Biochemist: The target is a YlxR domain-containing protein from Actinomycetes: MVKIDHSRARISNTRTCIGCGQRADRSALVRVVADRRAVGSVVPVPVVPDIRAVLPGRGAWLHPDADCLSKAIRRRAFGRALRLTQAVDTDAVQQFVADRHEGLDQTQR

The starting binder is this nanobody: QLQLVETGGGLVKPGGSLRLSCVVSGFTIFYFEMAWVRQAPGKELEWVSTISELAGETYYEDSVRGRFTISTDNAKNTLYLQMSSLKPEDTAVYYCARFKNGGPGLEGLVGPWGQGTQVTVSS

In silico complex, binder last:
């Protein structure tokens, strides 16, 4: 009888950030998905934050900070990771990161 | 809530210079594509320049390339347009705006808008 520990190898809470390429616990990342209501009818295709990681479809993961957001945009990583051939609109993800940064700024002032 | 206030316009002779400012409150400009657009009397709105700090990119309409420079001061949440070698054709009300999906043209313009600042280039 072969013992295989599936709990560690297959049930992982880590994901790869599409910005920096580093693995992190999924609680440190935000999931992003294409807005499927818009695919085929809107170009560029909106990419939206899926804060609770519950929206259907293919997702990607991102550190919600300025550096990783910039890297992902400059490298066109959203479209590649979400397997989209159309241009993407990342405004909603930008707004999410901006709002998060504003909250941190206010508390640190 | 969201507010953009353009200043720095005025009357200037051809060949002169002006620096326009756009003070933004209600959102952090670093995270968004920002643009200058203009409207001459009786004319359609014209895209002038776009900057994206996140993408590390700037774009200019052909007639202003080499004469105008778009920039930001993120500590002041302020967008600038340094204009030099001004021509009568640059006469317009200048607006700053948030812009989606960069590049030339008006395709990405999303509100809100400021009141604009008048630039008049006249001998």

Structural biologist: Every structure and effect on binding here is a prediction model's presumably reasonable guess, and none is measured.

Biochemist: Numbering sequentially along each chain, what does histidine in place of the binder's Arg98 do?

Structural biologist: Arg98, in CDR3, forms a salt bridge with the target's Asp91 and a hydrogen bond to its Gln95. Predicted affinity falls far below that of the start, which stays the best design so far. The model cannot place this mutant reliably. Histidine, shorter and mostly neutral, probably cannot sustain either link.

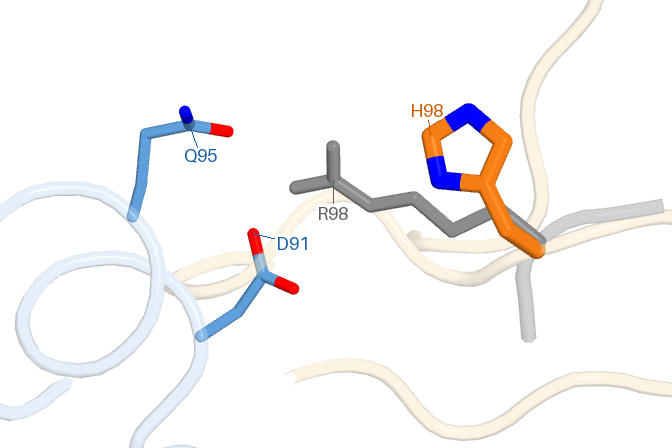
Histidine (orange) in place of Arg98 (gray), overlaid on the earlier pose, with the target's Asp91 and Gln95 in blue. These views use one predicted model apiece and draw its polar contacts as dashes; the description keeps to bonds found in a majority of the models.

Biochemist: What about valine in place of Ala55?

Structural biologist: This CDR2 alanine only grazes Ile73 and Arg74 on a target helix. The mutant is more likely to bind, by the model, and becomes the best design so far. Valine packs against both residues, so its extra methyl groups plausibly fill a gap. The binder's Leu54 trades the target's Ile73 for Ala66. Two hydrogen bonds also go: from the binder's Tyr31 to the target's His101, and a backbone bond between the binder's Glu53 and the target's Arg74.

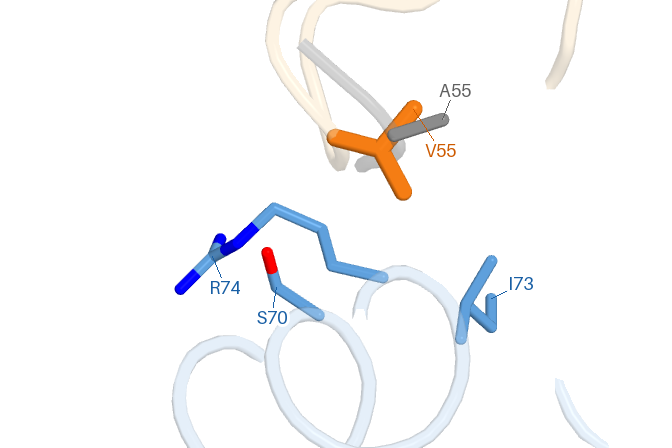
Valine in place of Ala55, with the target's Ser70, Ile73 and Arg74.

Biochemist: Keeping Val55, what happens with arginine in place of Lys100 and glutamate in place of Asn101?

Structural biologist: Both are in CDR3. Lys100 lies against the target's Asp89 and Asp91, forming a salt bridge with Asp89, while Asn101 brushes the target's loop residues Pro44, Val88, Asp89 and Thr90. Predicted affinity falls steeply, and no dependable pose emerges. The nearby aspartates may repel glutamate, though this pair cannot assign the blame.

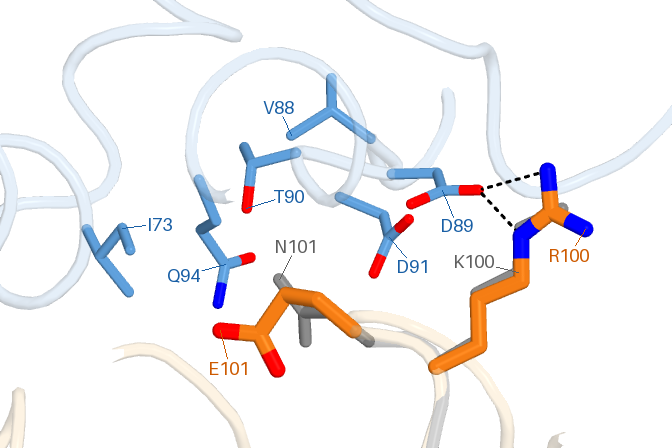
Arginine in place of Lys100 and glutamate in place of Asn101, with the target's Asp89, Thr90 and Asp91.

Biochemist: And glutamine in place of Val55, with proline in place of Lys100?

Structural biologist: Val55 rests on the target's Ile73 and Arg74, and Lys100 on its two aspartates. By the model, this mutant is far less likely to bind, and its placement is uncertain. Glutamine may suit the nonpolar contact poorly, while proline removes a charge and constrains the loop.

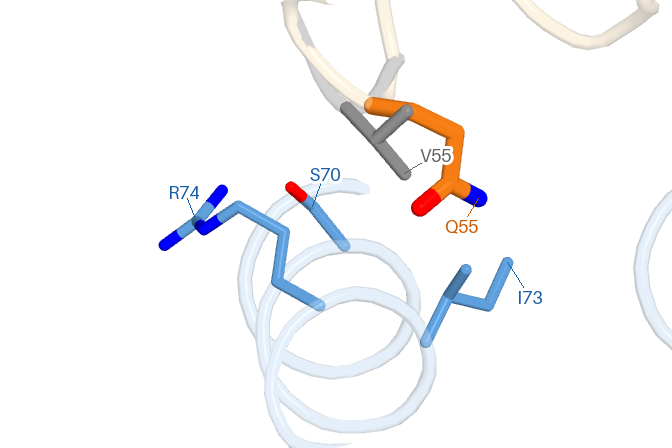
Glutamine in place of Val55, overlaid on the earlier pose beside the target's Ile73 and Arg74.

Biochemist: How about glutamate in place of Val55 and asparagine in place of Lys100?

Structural biologist: The same helix packing and salt bridge are involved. Predicted affinity again falls sharply, with no trustworthy contacts to inspect. Glutamate could in principle pair with the target's Arg74, but that may not repay losing both valine's packing and lysine's charge.

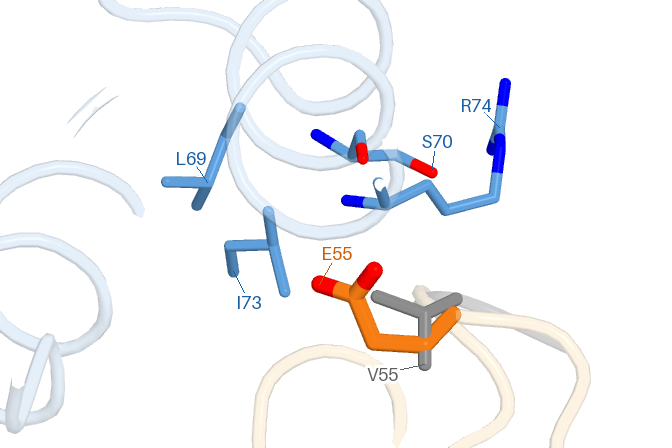
Glutamate in place of Val55, overlaid on the earlier pose beside the target's Ser70, Ile73 and Arg74.

Biochemist: In CDR1, what does methionine in place of Tyr31 do?

Structural biologist: Tyr31 sits against the target's Ala66, Val97 and Ala98, with a backbone hydrogen bond to its Gln94. The model rates the mutant much less likely to bind. Yet methionine keeps all those contacts, and the binder's Val55 gains a backbone hydrogen bond to the target's Arg74. The contacts don't explain this result; perhaps a rigid ring fits better than a flexible chain.

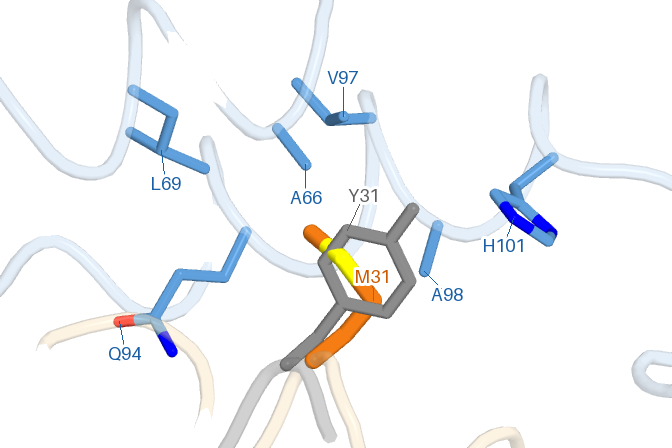
Methionine in place of Tyr31, with the target's Ala66, Gln94, Val97 and Ala98.

Biochemist: What about aspartate in place of Leu54?

Structural biologist: This CDR2 leucine nestles against the target's Ala66, Leu69 and Ser70, with a backbone hydrogen bond to that serine. There is a large fall in predicted affinity, and the model settles on no pose. Burying a charge against this largely nonpolar patch is probably costly.

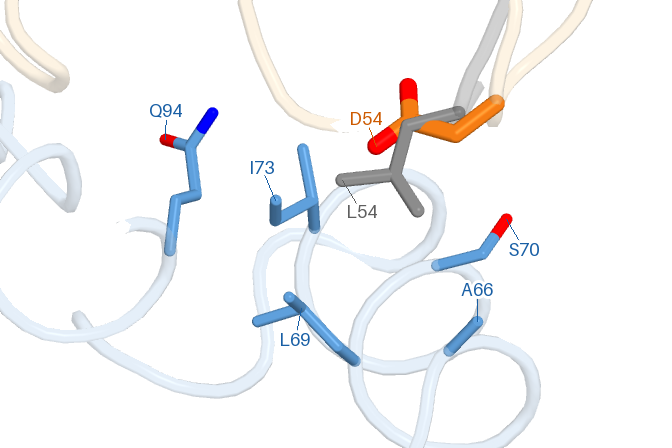
Aspartate in place of Leu54, overlaid on the earlier pose beside the target's Ala66, Leu69 and Ser70.

Biochemist: And phenylalanine in place of Leu54, plus leucine in place of Gly102?

Structural biologist: Leu54 covers that same patch, while Gly102, in CDR3, has no consistent target contact. Binding becomes far less likely, by the model, with no reliable arrangement. The ring may be too large, or the loop may need glycine's flexibility.

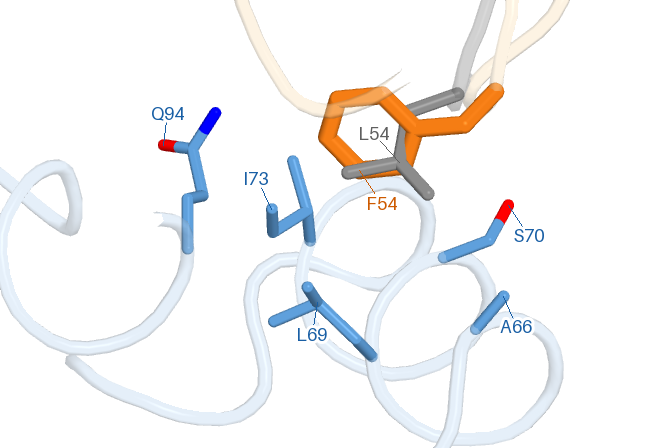
Phenylalanine in place of Leu54, with the target's Ala66, Leu69 and Ser70.

Biochemist: What comes of leucine in place of Phe32 and tyrosine in place of Lys100?

Structural biologist: Phe32, in CDR1, lies along the target's helix at Gln94, Gln95 and Ala98, and Lys100 pairs with its Asp89. Predicted affinity falls a long way, leaving the pose unclear. Leucine lacks the flat aromatic face and tyrosine lacks the positive charge, and either loss could matter.

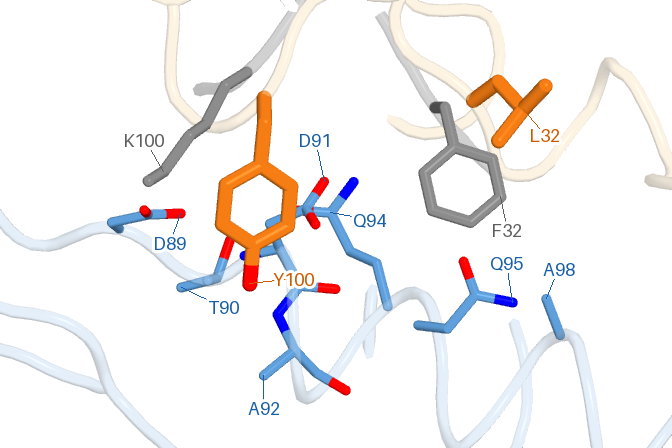
Leucine in place of Phe32 and tyrosine in place of Lys100, overlaid on the earlier pose beside the target's Asp89, Asp91, Gln95 and Ala98.

Biochemist: What about tyrosine in place of Asn101, alone?

Structural biologist: Asn101 only skims the target's Pro44 and its loop from Val88 to Thr90. The mutant is much less likely to bind, by the model, and finds no convincing position. A bulky, rigid ring probably doesn't fit here, so light contact need not mean spare room.

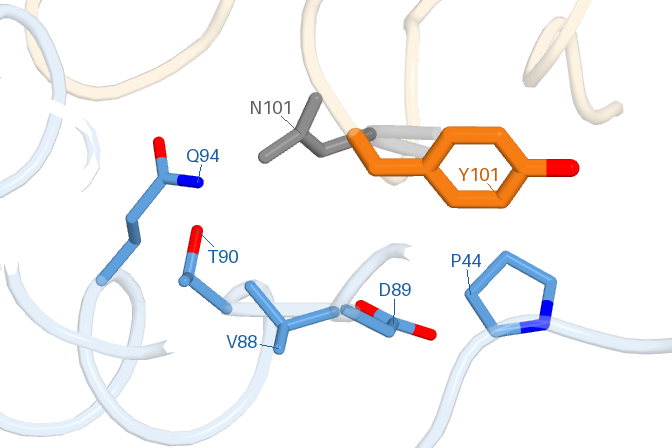
Tyrosine in place of Asn101, with the target's Pro44, Val88, Asp89 and Thr90.

Biochemist: And valine in place of Tyr31 with histidine in place of Phe32?

Structural biologist: Together these rings cover the target's Ala66, Gln94, Gln95, Val97 and Ala98. Predicted affinity falls heavily, and the new contacts can't be trusted. Valine is shorter and histidine more polar, so either might weaken that packing.

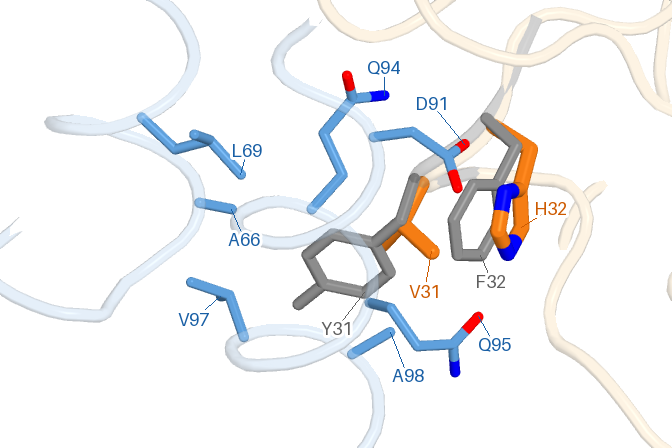
Valine in place of Tyr31 and histidine in place of Phe32, overlaid on the earlier pose beside the target's Ala66, Gln95, Val97 and Ala98.

Biochemist: What if histidine in place of Phe32 comes with glycine in place of Asn101?

Structural biologist: Phe32 leans on the target's Gln94, Gln95 and Ala98, and Asn101 lightly meets its loops. This too is far less likely to bind, by the model, with no clear pose. Histidine is a recurring suspect, but glycine could also loosen CDR3.

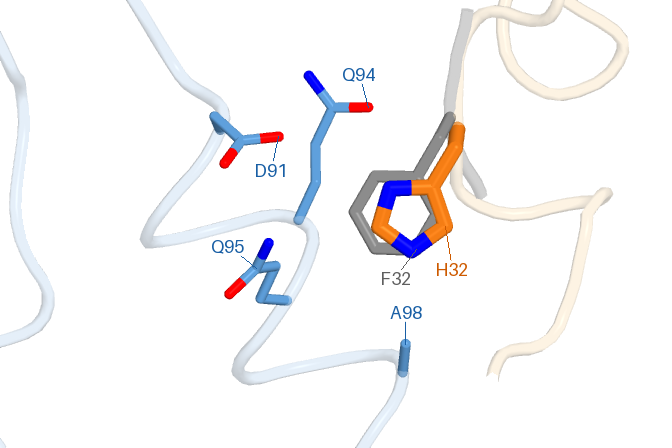
Histidine in place of Phe32, with the target's Gln94, Gln95 and Ala98.

Biochemist: How about isoleucine in place of both Leu54 and Gly103?

Structural biologist: Leu54 meets the target's Ala66, Leu69 and Ser70, whereas Gly103, in CDR3, makes no lasting contact. Predicted affinity falls greatly, and the complex is poorly defined. Isoleucine's branching near the backbone might disturb either site.

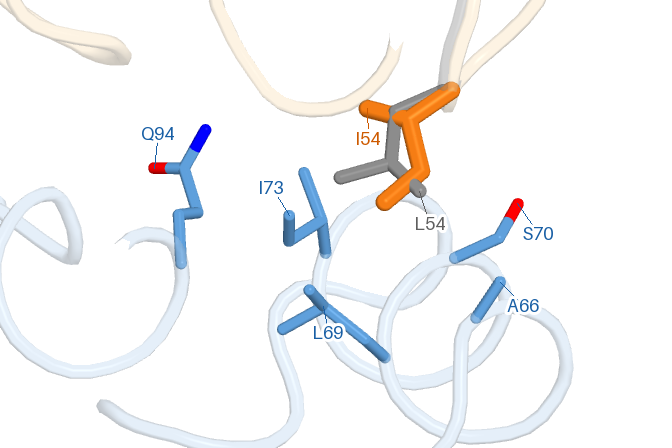
Isoleucine in place of Leu54, with the target's Ala66, Leu69 and Ser70.

Biochemist: And tryptophan in place of both Tyr31 and Val55?

Structural biologist: Tyr31 touches the target's Ala66, Val97 and Ala98, and Val55 its Ile73 and Arg74. The model finds binding much less likely and offers no firm placement. One or both large rings may crowd the helices.

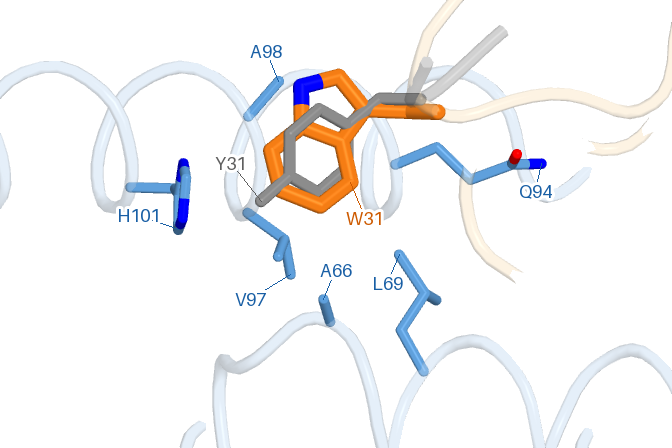
Tryptophan in place of Tyr31, with the target's Ala66, Val97 and Ala98.

Biochemist: What about alanine in place of Tyr31 and proline in place of Asn101?

Structural biologist: Tyr31 has those same helix contacts, and Asn101 its faint ones with the target's loops. Predicted affinity falls far, without a credible pose. Alanine gives up the ring's packing surface, and proline may distort CDR3; either could be responsible.

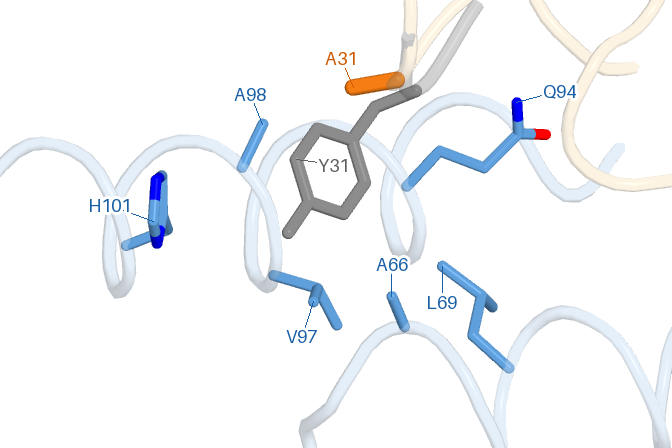
Alanine in place of Tyr31, overlaid on the earlier pose beside the target's Ala66, Val97 and Ala98.

Biochemist: What happens with arginine in place of Lys100 and phenylalanine in place of Gly103?

Structural biologist: Lys100 contacts the target's Asp89 and Asp91, and Gly103 has no regular partner. Predicted affinity rises, making this the best design so far. Arginine keeps the Asp89 salt bridge and the Asp91 contact, while phenylalanine packs against the target's Pro44 and Asp89. That added surface plausibly helps, though neither edit is isolated. Since Arg100 is tolerated here, Glu101 looks the likelier problem in the earlier pair.

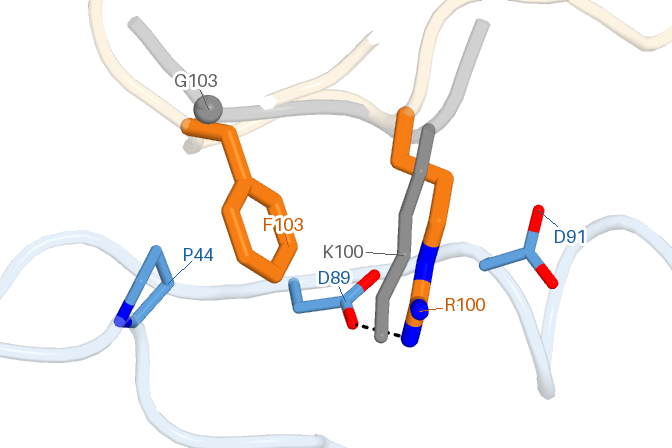
Arginine in place of Lys100 and phenylalanine in place of Gly103, with the target's Pro44, Asp89 and Asp91.

Biochemist: Carrying those forward, what about glutamine in place of Asn101 and arginine in place of Pro104?

Structural biologist: Asn101 now grazes the target's Ile73, Val88, Asp89, Thr90 and Gln94, while Pro104, also in CDR3, has no stable contact. By the model, the mutant is more likely to bind, and it becomes the best design so far. Gln101 packs against the target's Ile73 and Gln94 and hydrogen-bonds to the latter, and the binder's Arg100 gains contact with the target's Pro44. Glutamine's extra reach may be the reason. Arg104 holds nothing on the target steadily, but could contribute through charge or loop shape.

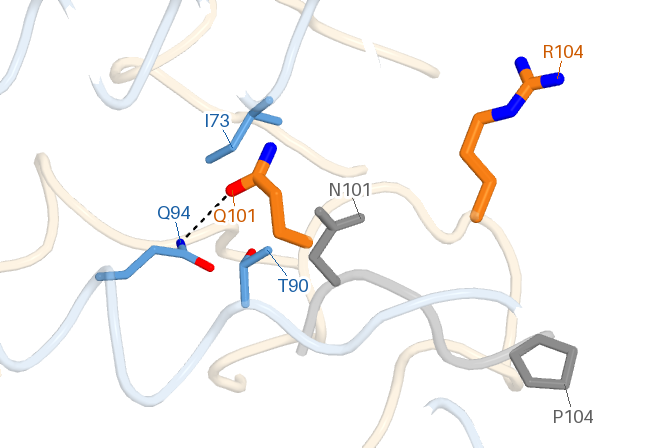
Glutamine in place of Asn101 and arginine in place of Pro104, with the target's Ile73, Thr90 and Gln94.

Biochemist: On that design, what do histidine in place of Phe32 and asparagine in place of Arg98 do?

Structural biologist: Phe32 lies on the target's Gln94, Gln95 and Ala98, and Arg98 bonds with its Asp91 and Gln95. Predicted affinity falls steeply, so neither edit is kept. The pose is unreliable, but short, neutral asparagine cannot form the salt bridge, and histidine may pack less well.

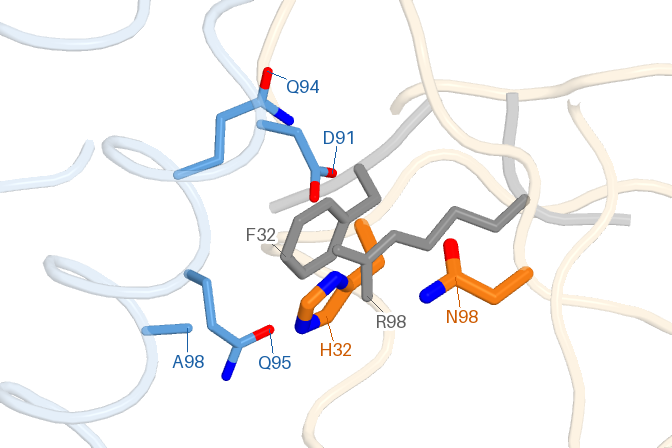
Histidine in place of Phe32 and asparagine in place of Arg98, with the target's Asp91, Gln94, Gln95 and Ala98.

Biochemist: Which design ranks best overall?

Structural biologist: The one carrying Val55, Arg100, Gln101, Phe103 and Arg104. Its interface is confidently predicted, and by the model it is far more likely to bind than the start. Its sequence is: QLQLVETGGGLVKPGGSLRLSCVVSGFTIFYFEMAWVRQAPGKELEWVSTISELVGETYYEDSVRGRFTISTDNAKNTLYLQMSSLKPEDTAVYYCARFRQGFRGLEGLVGPWGQGTQVTVSS

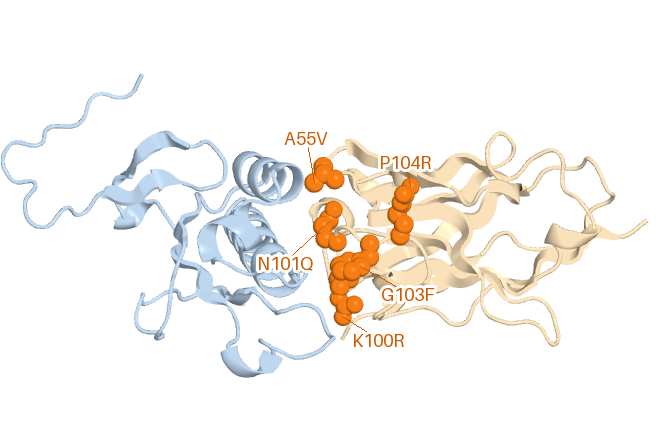
The whole final complex, with the target pale blue, the binder pale orange and side chains that differ from the start as orange spheres.

Biochemist: So what does this target want from a binder?

Structural biologist: The predictions favor closely fitted packing on its helices. That means aromatic Tyr31 and Phe32 against the target's Ala66 and its stretch from Gln94 to His101, Leu54 against its Ala66, Leu69 and Ser70, and compact, nonpolar Val55 against its Ile73 and Arg74. In CDR3 they favor positive charge, with Arg98 facing the target's Asp91 and Arg100 its Asp89. They also favor Gln101 reaching the target's Gln94 and Phe103 covering its Pro44, though each arrives with a second edit.

The clearest things to avoid, judging by predictions for single edits, are histidine at binder position 98, methionine at 31, aspartate at 54 and tyrosine at 101. Paired edits suggest, less firmly, keeping phenylalanine at 32 and a positive charge at 100, and avoiding polar or very bulky side chains at 55 and an acidic one at 101.